The binder covered a patch on a methyltransferase type 11 domain-containing protein, made up of an exposed β-strand and the loop leading into it. The patch offered backbone groups for hydrogen bonding, some nonpolar side chains and a pair of neighbouring arginines.

Target sequence: MNTAASHALGYPYFPYYPVVLDILRSRLAGRVLDAPCNRGWLGDMVRPATGRDVELDGIGPAGLPASANGYRRLTVHDLETPLPAAVPYDAVVCSEAIHLASNPGLLVRGFHDALRPGGTLVLTTPNAGRVRVRLRALLRGVHVDPWSAAARTEGALFPLGFAQLHQLLAHHGFHDITLHSVAETRQGRWLDHLLAWPARRYCRARLKHAQDEDSRHFWRQAGSEPSAHGNWLVVSARRPGER

Starting nanobody sequence: QVQLQESGGGLVAAGGSLRLSCAASGNIFGIHNMGWYRQAPGKERELVASILYSGNAVYADSVKGRFTISRDNAKNTVYLAMASLKPEDTAVYYCAARRSDDPNVISFYAEDYNYWGQGTQVTVSS

Backbone model:
């Protein structure tokens, strides 16, 4: 799928789509919740990419008509309220929404409860921990002009870097929280690396002093290329299995 | 027990328009999701469009932009306005209704629909 093909289907193409699909394929996901399903990109792509007859449900607010293609059912639901009870899912995908939630904890708890034990949550969100975004916020004192009709990142209620997102997920019982790389074109690479160097060195020092594997896993990722420079955070996390 | 009566099918030239109606009668409490399916000769029944009591609607990709589903809740009637018809749209069109306790769920799987009409033929000539 390319940019022109996705626009013809009524949604933008994002470079993280293959990453999300690879996670679903590697986790052997059979029942998937798309929350929110937006314009239905996952319905078009999940079966070709995974080679599986995935049972895909969508949930989200009413707005523009969603494509029927690829979904078993759609639930019209305000994600600012608790998710309705359902048969547990193998995976939940939440693309481009957590940063817009007024109560992201409610949403994350809902995803935890919607997953079967051992199930996987996949989140995507604009990366507020990107070095240029952090510098902009430092110099302006704000992430976005509140009076602008700015894009998703600049309109976020809770701009999220990896550390913040990790803490939110861990607080609600997720483990194996993994930040994934997204292949994308970048400009100004040497200057961005210079500006990010102090934060990455801090994370490296904390990694050296880490006393357990969870802490090492966190600090390795917090100082990583996707965390410092990626345009999006693509994070997978696991609901604990039963003993 | 719910009865669904379709009307409005017929023969039309390519590029033409038709409007299908489906009136629901009987014990309609809990019927929140109604829709249209079609079955062309030699093919499986496929979703065309589906609508909730609230007016929220979804469409198959093959008809999006050409077909419009609507409902009149006072008459318990669902309409399918079909425009820019193509020979590929030739099929028997079935009205379907789904009883559930969740008024906000649209199902795309035919087996989830409890009640079906007898069907109305739509034929689009080239």
């Amino acid at each position: 799928m390319n940019t022109a093909a996705s626009h013809a289907l009524g949604y933008p193409y994002f470079p993280y789509y293959p990453v999300v699909l690879d996670i679903l394929r590697s986790r052997l996901a059979g029942r998937v919740l798309d929350a929110p399903c937006n314009r239905g990109w996952l319905g078009d792509m999940v079966r070709p990419a995974t080679g599986r007859d995935v049972e895909l449900d969508g949930i989200g607010p009413a707005g523009l008509p969603a494509s029927a293609n690829g979904y078993r059912r759609l639930t019209v639901h305000d994600l600012e309220t608790p998710l309705p009870a359902a048969v547990p899912y193998d995976a939940v995908v939440c693309s481009e929404a957590i940063h817009l939630a007024s109560n992201p904890g409610l949403l994350v708890r809902g995803f935890h409860d919607a997953l079967r034990p051992g199930g996987t949550l996949v989140l995507t969100t604009p990366n507020a921990g990107r070095v240029r975004v952090r510098l902009r916020a430092l110099l302006r004192g704000v992430h976005v002009d509140p009076w602008s009709a700015a894009a998703r990142t600049e309109g976020a209620l809770f701009p999220l870097g990896f550390a913040q997102l990790h803490q939110l997920l861990a607080h609600h019982g997720f483990h194996d929280i993994t930040l994934h790389s997204v292949a994308e074109t970048r400009q100004g690479r040497w200057l961005d690396h210079l500006l990010a160097w102090p934060a990455r060195r801090y994370c490296r020092a904390r990694l050296k002093h880490a006393q357990d594997e969870d802490s090492r896993h966190f600090w390795r990722q917090a100082g990583s290329e996707p965390s410092a420079h990626g345009n999006w955070l693509v994070v997978s996390a696991r609901r604990p299995g039963e003993r | 027990q719910v009865q669904l009566q379709e009307s409005g099918g017929g023969l039309v030239a390519a590029g033409g328009s038709l409007r299908l109606s489906c009136a629901a009668s009987g014990n309609i409490f809990g019927i929140h999701n109604m829709g249209w399916y079609r079955q062309a000769p030699g093919k499986e029944r496929e979703l065309v469009a589906s609508i909730l009591y609230s007016g929220n609607a979804v469409y198959a990709d093959s008809v999006k932009g050409r077909f419009t589903i609507s409902r009149d809740n006072a008459k318990n009637t669902v309409y399918l306005a079909m425009a820019s018809l193509k020979p590929e749209d030739t099929a028997v069109y079935y009205c379907a209704a789904r009883r559930s306790d969740d008024p906000n769920v649209i199902s795309f799987y035919a087996e989830d629909y409890n009640y079906w009409g007898q069907g109305t033929q739509v034929t689009v000539s080239s």

Residues are numbered sequentially along each chain, not by an antibody scheme. All structures and effects on binding were computed, with each outcome drawn from a comparison of predicted interfaces rather than from experiment.

At the start, the binder's CDR3 loop lay along the target's strand, with binder residues N104, I106 and F108 making backbone hydrogen bonds to target V76, L74 and R72, respectively.

## Mutant 1: F108→L and D112→E

In the binder's CDR3, F108 packed against target A68, Y71, R72 and L74, while D112 had no steady contact. Replacing both was predicted to strengthen binding, and the mutant became the parent sequence. L108 kept the same partners, and E112 formed salt bridges with target R72 and R73. Glutamate's extra methylene probably helped it reach the arginines, although this pair alone could not apportion the credit.

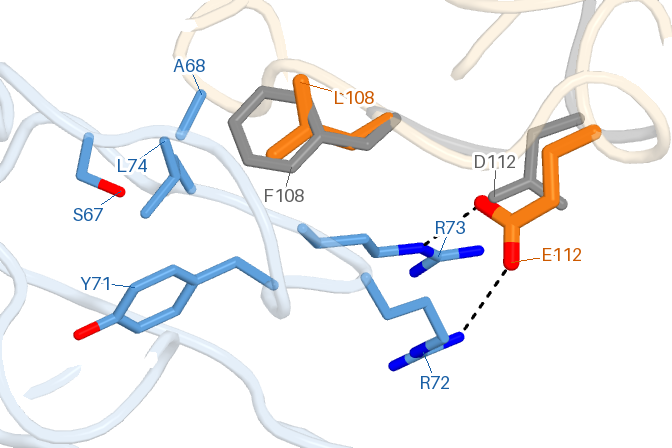
F108→L and D112→E near target A68, Y71, R72, R73 and L74, with old side chains gray, new ones orange and target residues blue. Dashes in these pictures mark polar contacts in a single prediction; the text follows the consensus of the predictions, so the two can differ.

## Mutant 2: Y59→Q and L108→G

The binder's Y59, in CDR2, grazed target A66 and A68, whereas L108 nestled among A68, Y71, R72 and L74. Predicted binding weakened greatly, and the changes were dropped. No reliable bound structure emerged. Glycine would remove nonpolar packing and loosen the backbone, a plausible cause, though Q59 may have contributed.

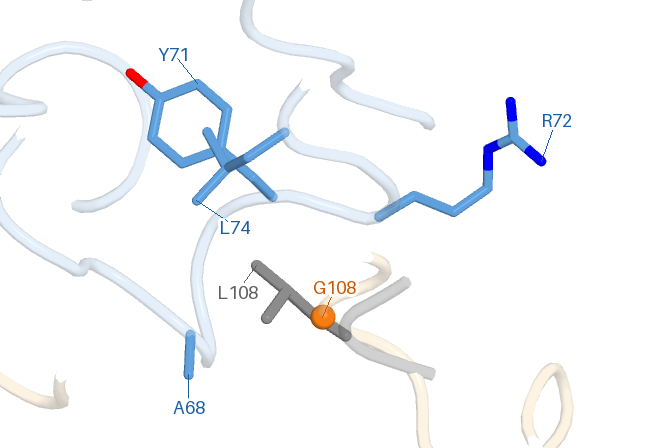
L108→G beside target A68, Y71, R72 and L74.

## Mutant 3: S107→W and Y109→Q

Within CDR3, S107 brushed target R72 and R73, and Y109 rested on R72. The substitutions left predicted binding about the same, so the parent sequence stayed. W107 packed on both arginines and Q109 still met R72, but the binder's E112 lost both salt bridges. The added packing may have offset that loss.

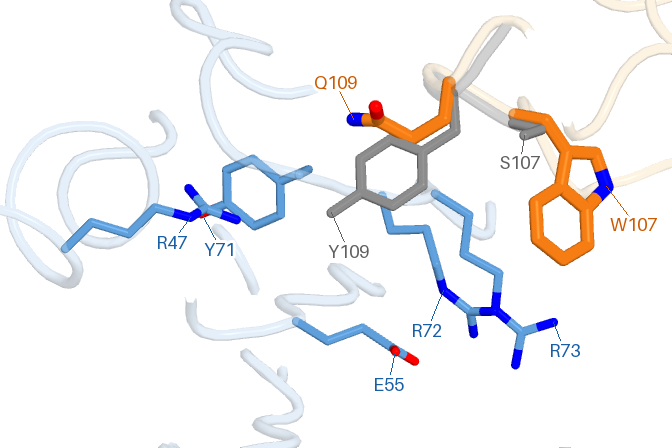
S107→W and Y109→Q with target R47, E55, Y71, R72 and R73.

## Mutant 4: L108→Y and Y109→N

The binder's L108 sat against target Y71, L74 and their neighbours, and Y109 against R72. This mutant was predicted to bind far more weakly and was discarded. Its placement was too uncertain to read contacts. Tyrosine's hydroxyl may have suited the nonpolar site poorly, or asparagine may have been too short to cover R72.

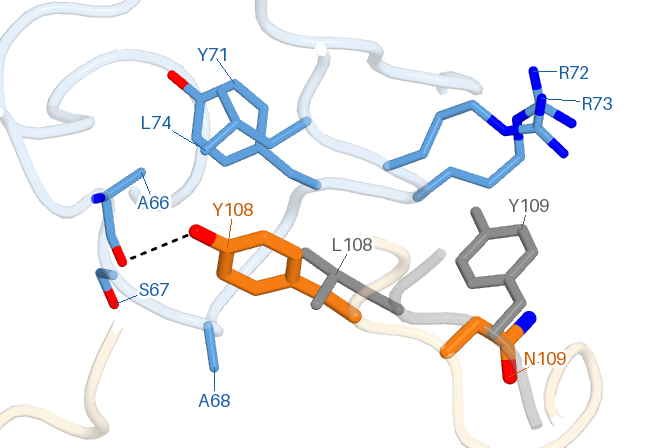
L108→Y and Y109→N near target A68, Y71, R72, R73 and L74.

## Mutant 5: V58→M and V105→S

In the parent sequence, CDR2 residue V58 touched target L64, A68 and L74, and CDR3 residue V105 packed on R73 and T75. Predicted binding hardly moved, and neither change was kept. M58 retained L64 and A68, S105 only skimmed the strand, and the binder's L108 gained contact with R73. Small gains and losses seemed to balance.

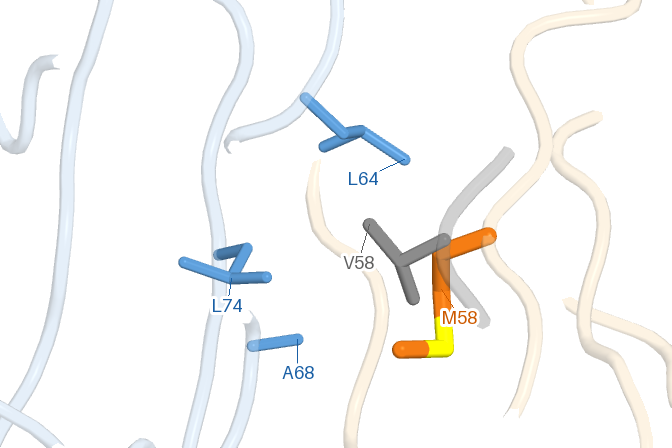
V58→M beside target L64, A68 and L74.

## Mutant 6: A57→N

A57, in the binder's CDR2, had no lasting contact with the target. Asparagine here was predicted to strengthen binding and was carried forward. N57 made only glancing contact with target L64, while the framework residue D61 lost its hydrogen bond to target S67. These contacts did not explain the gain.

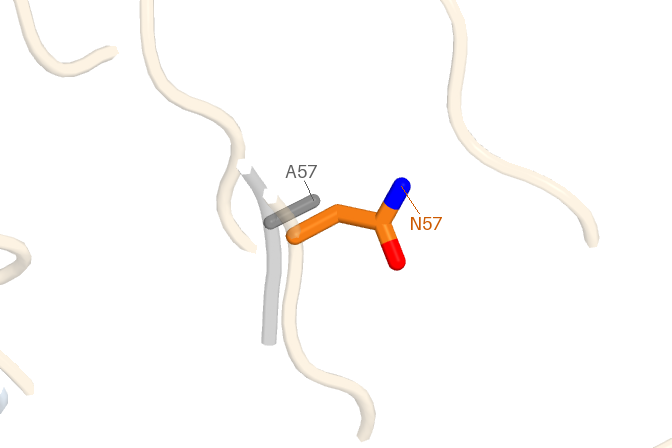
A57→N, with no target residue close enough to draw.

## Mutant 7: N104→E and Y109→T

The binder's N104 packed on target V76 and paired with its backbone, while Y109 leaned on R72. A large weakening of binding was predicted, and the parent sequence was retained. The mutant had no dependable docked position. A charge beside nonpolar V76, or a short branched residue against R72, could have been responsible.

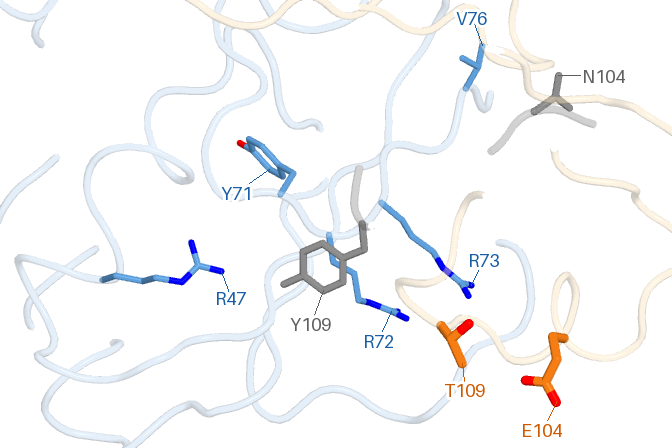
N104→E and Y109→T laid onto the parent's pose, with target R47, Y71, R72, R73 and V76.

## Mutant 8: S107→P

S107 lay between two of the binder's strand-pairing residues and lightly touched target R72 and R73. Proline was predicted to weaken binding and was not adopted. Its own contacts were similar, but others shifted: binder N56 gained target A62 and G63, while V58 lost target L64 and K64 lost its hydrogen bond to target A66. Proline's constrained backbone may have altered how the nanobody sat.

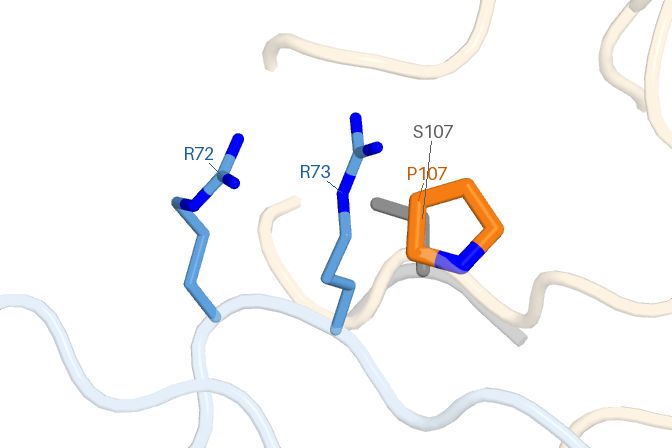
S107→P next to target R72 and R73.

## Mutant 9: L108→F and Y109→F

The binder's L108 now packed on target Y71 and L74, with Y109 still against R72. With phenylalanine at both positions, predicted binding fell sharply, and the pair was rejected. No trustworthy complex was obtained. Because F108 had been accommodated in the starting design, suspicion fell on the lost hydroxyl at 109 or on a poorer fit of F108 in this background.

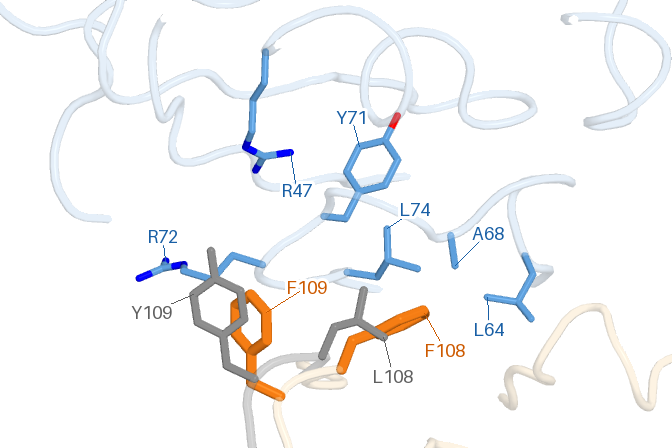
L108→F and Y109→F among target R47, L64, A68, Y71, R72 and L74.

## Mutant 10: L108→N

Besides packing on target Y71 and L74, the binder's L108 hydrogen-bonded through its backbone to R72. This single change was predicted to weaken binding greatly, so leucine stayed. N108 preserved the backbone bond and added hydrogen bonds to the backbones of target A68 and Y71, but lost the packing on Y71 and L74. Since the two side chains are similar in size, nonpolar contact apparently mattered more here than extra hydrogen bonds.

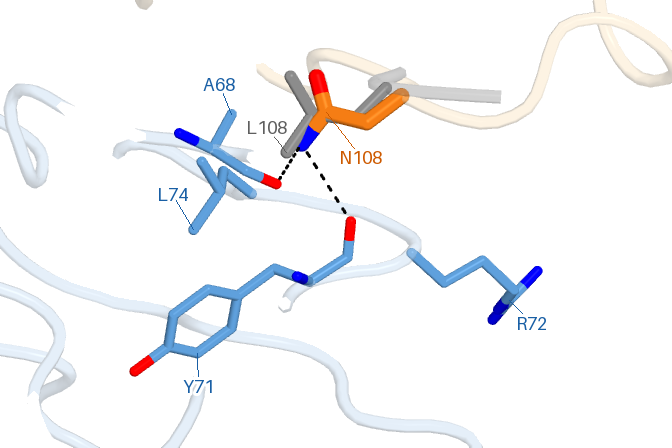
L108→N beside target A68, Y71, R72 and L74.

## Mutant 11: L52→I and V105→F

L52, in the binder's CDR2, just reached target V76, and V105 lay over R73 and T75. Binding was predicted to be much weaker, and both changes were set aside. The nanobody could not be placed with confidence. A bulky ring at 105 may have crowded the paired strands, though an effect of I52 could not be excluded.

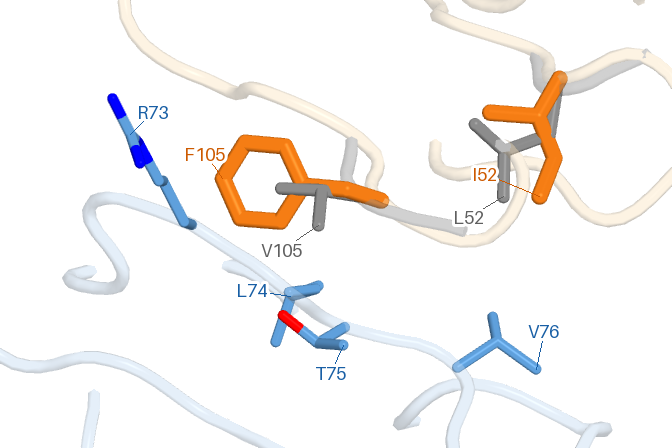
L52→I and V105→F laid onto the parent's pose, with target R73, L74, T75 and V76.

## Mutant 12: Y53→R and D101→N

Neither Y53 in CDR2 nor D101 in CDR3 touched the target consistently. Together the changes were predicted to strengthen binding, giving a new parent sequence. R53 and N101 also lacked steady contacts, so any explanation, such as altered loop shape or charge, remained speculative.

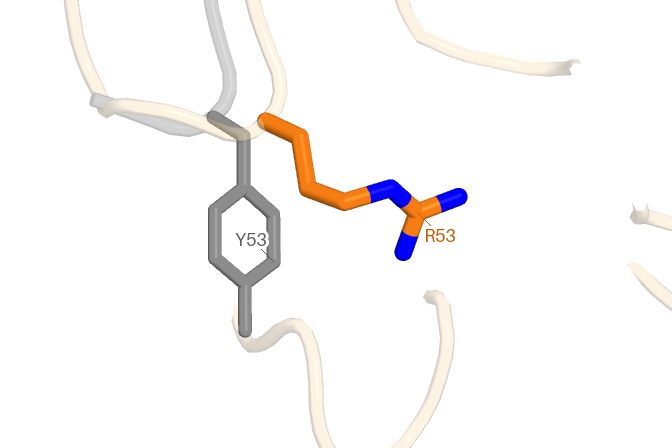
Y53→R, with no target residue near enough to show.

## Mutant 13: N104→F

The binder's N104 met target V76 through both packing and a backbone hydrogen bond. Phenylalanine weakened predicted binding and was not kept. F104 made the same contacts, leaving the cause unclear; asparagine may better support the loop's conformation.

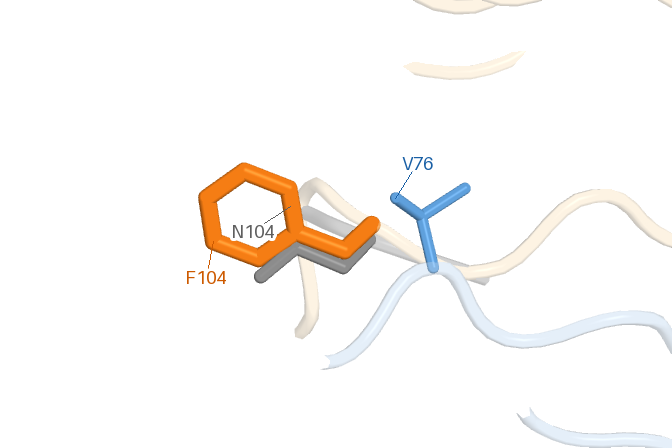
N104→F beside target V76.

## Mutant 14: E112→D

The binder's E112 bridged target R72 and R73. Restoring aspartate was predicted to weaken binding, so glutamate remained. D112 reached only R73. With the charge unchanged, this pointed to side-chain length and suggested that E112 had contributed to the first mutant's gain.

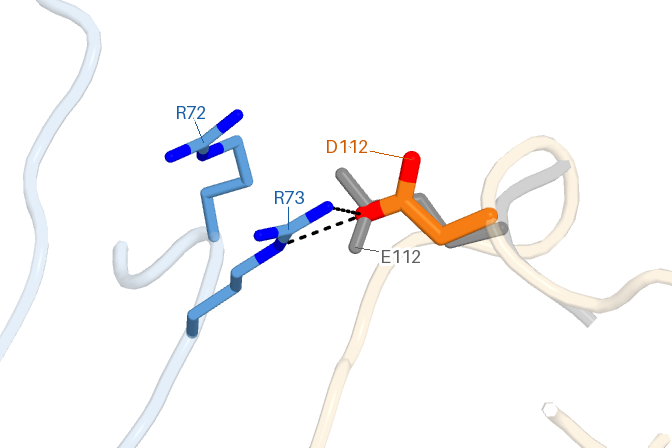
E112→D with target R72 and R73.

## Mutant 15: N56→T and V105→T

N56, in the binder's CDR2, packed on target A62 and V76, and V105 on R73 and T75. Stronger binding was predicted for the two threonines, and both were kept. T56 retained V76, while T105 still packed on R73 and now hydrogen-bonded to T75. Threonine adds a hydroxyl to a valine-like shape, which may have suited this polar surface, but neither change was tested alone.

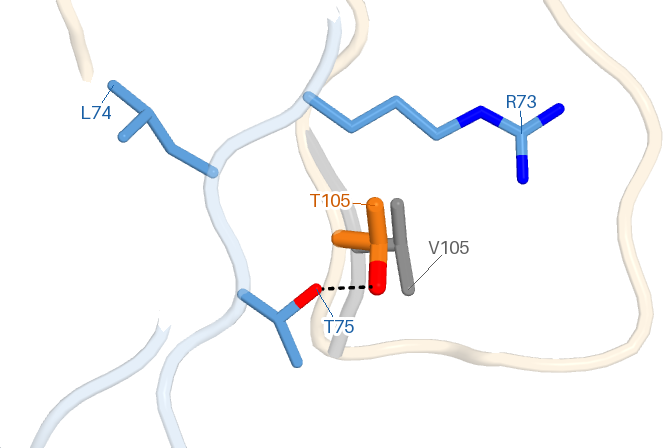
V105→T against target R73, L74 and T75.

## The resulting design

Mutant 15 was the best design overall, with a confidently modelled interface and much stronger predicted binding than the start. It carried Y53→R, N56→T, A57→N, D101→N, V105→T, F108→L and D112→E.

Final nanobody sequence: QVQLQESGGGLVAAGGSLRLSCAASGNIFGIHNMGWYRQAPGKERELVASILRSGTNVYADSVKGRFTISRDNAKNTVYLAMASLKPEDTAVYYCAARRSNDPNTISLYAEEYNYWGQGTQVTVSS

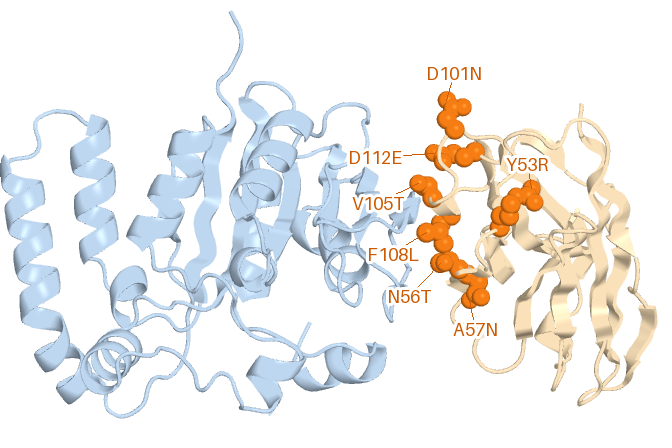
The final complex, with the target pale blue, the binder pale orange and side chains differing from the start as orange spheres.

## What the target favored

The predictions favored a CDR3 that paired its backbone, at binder positions 104, 106 and 108, with target V76, L74 and R72. Around this core they favored nonpolar leucine at 108 against Y71 and L74, and glutamate at 112, long enough to reach both arginines. The best design also had asparagine at 104, compact threonine at 105 and tyrosine at 109, with T56 and V58 packing on target V76 and A68.

The predictions argued against asparagine at 108, proline at 107, phenylalanine at 104 and aspartate at 112. Glycine or tyrosine at 108, glutamate at 104, phenylalanine at 105, and asparagine, threonine or phenylalanine at 109 also warranted caution, although each fared badly only alongside a second change.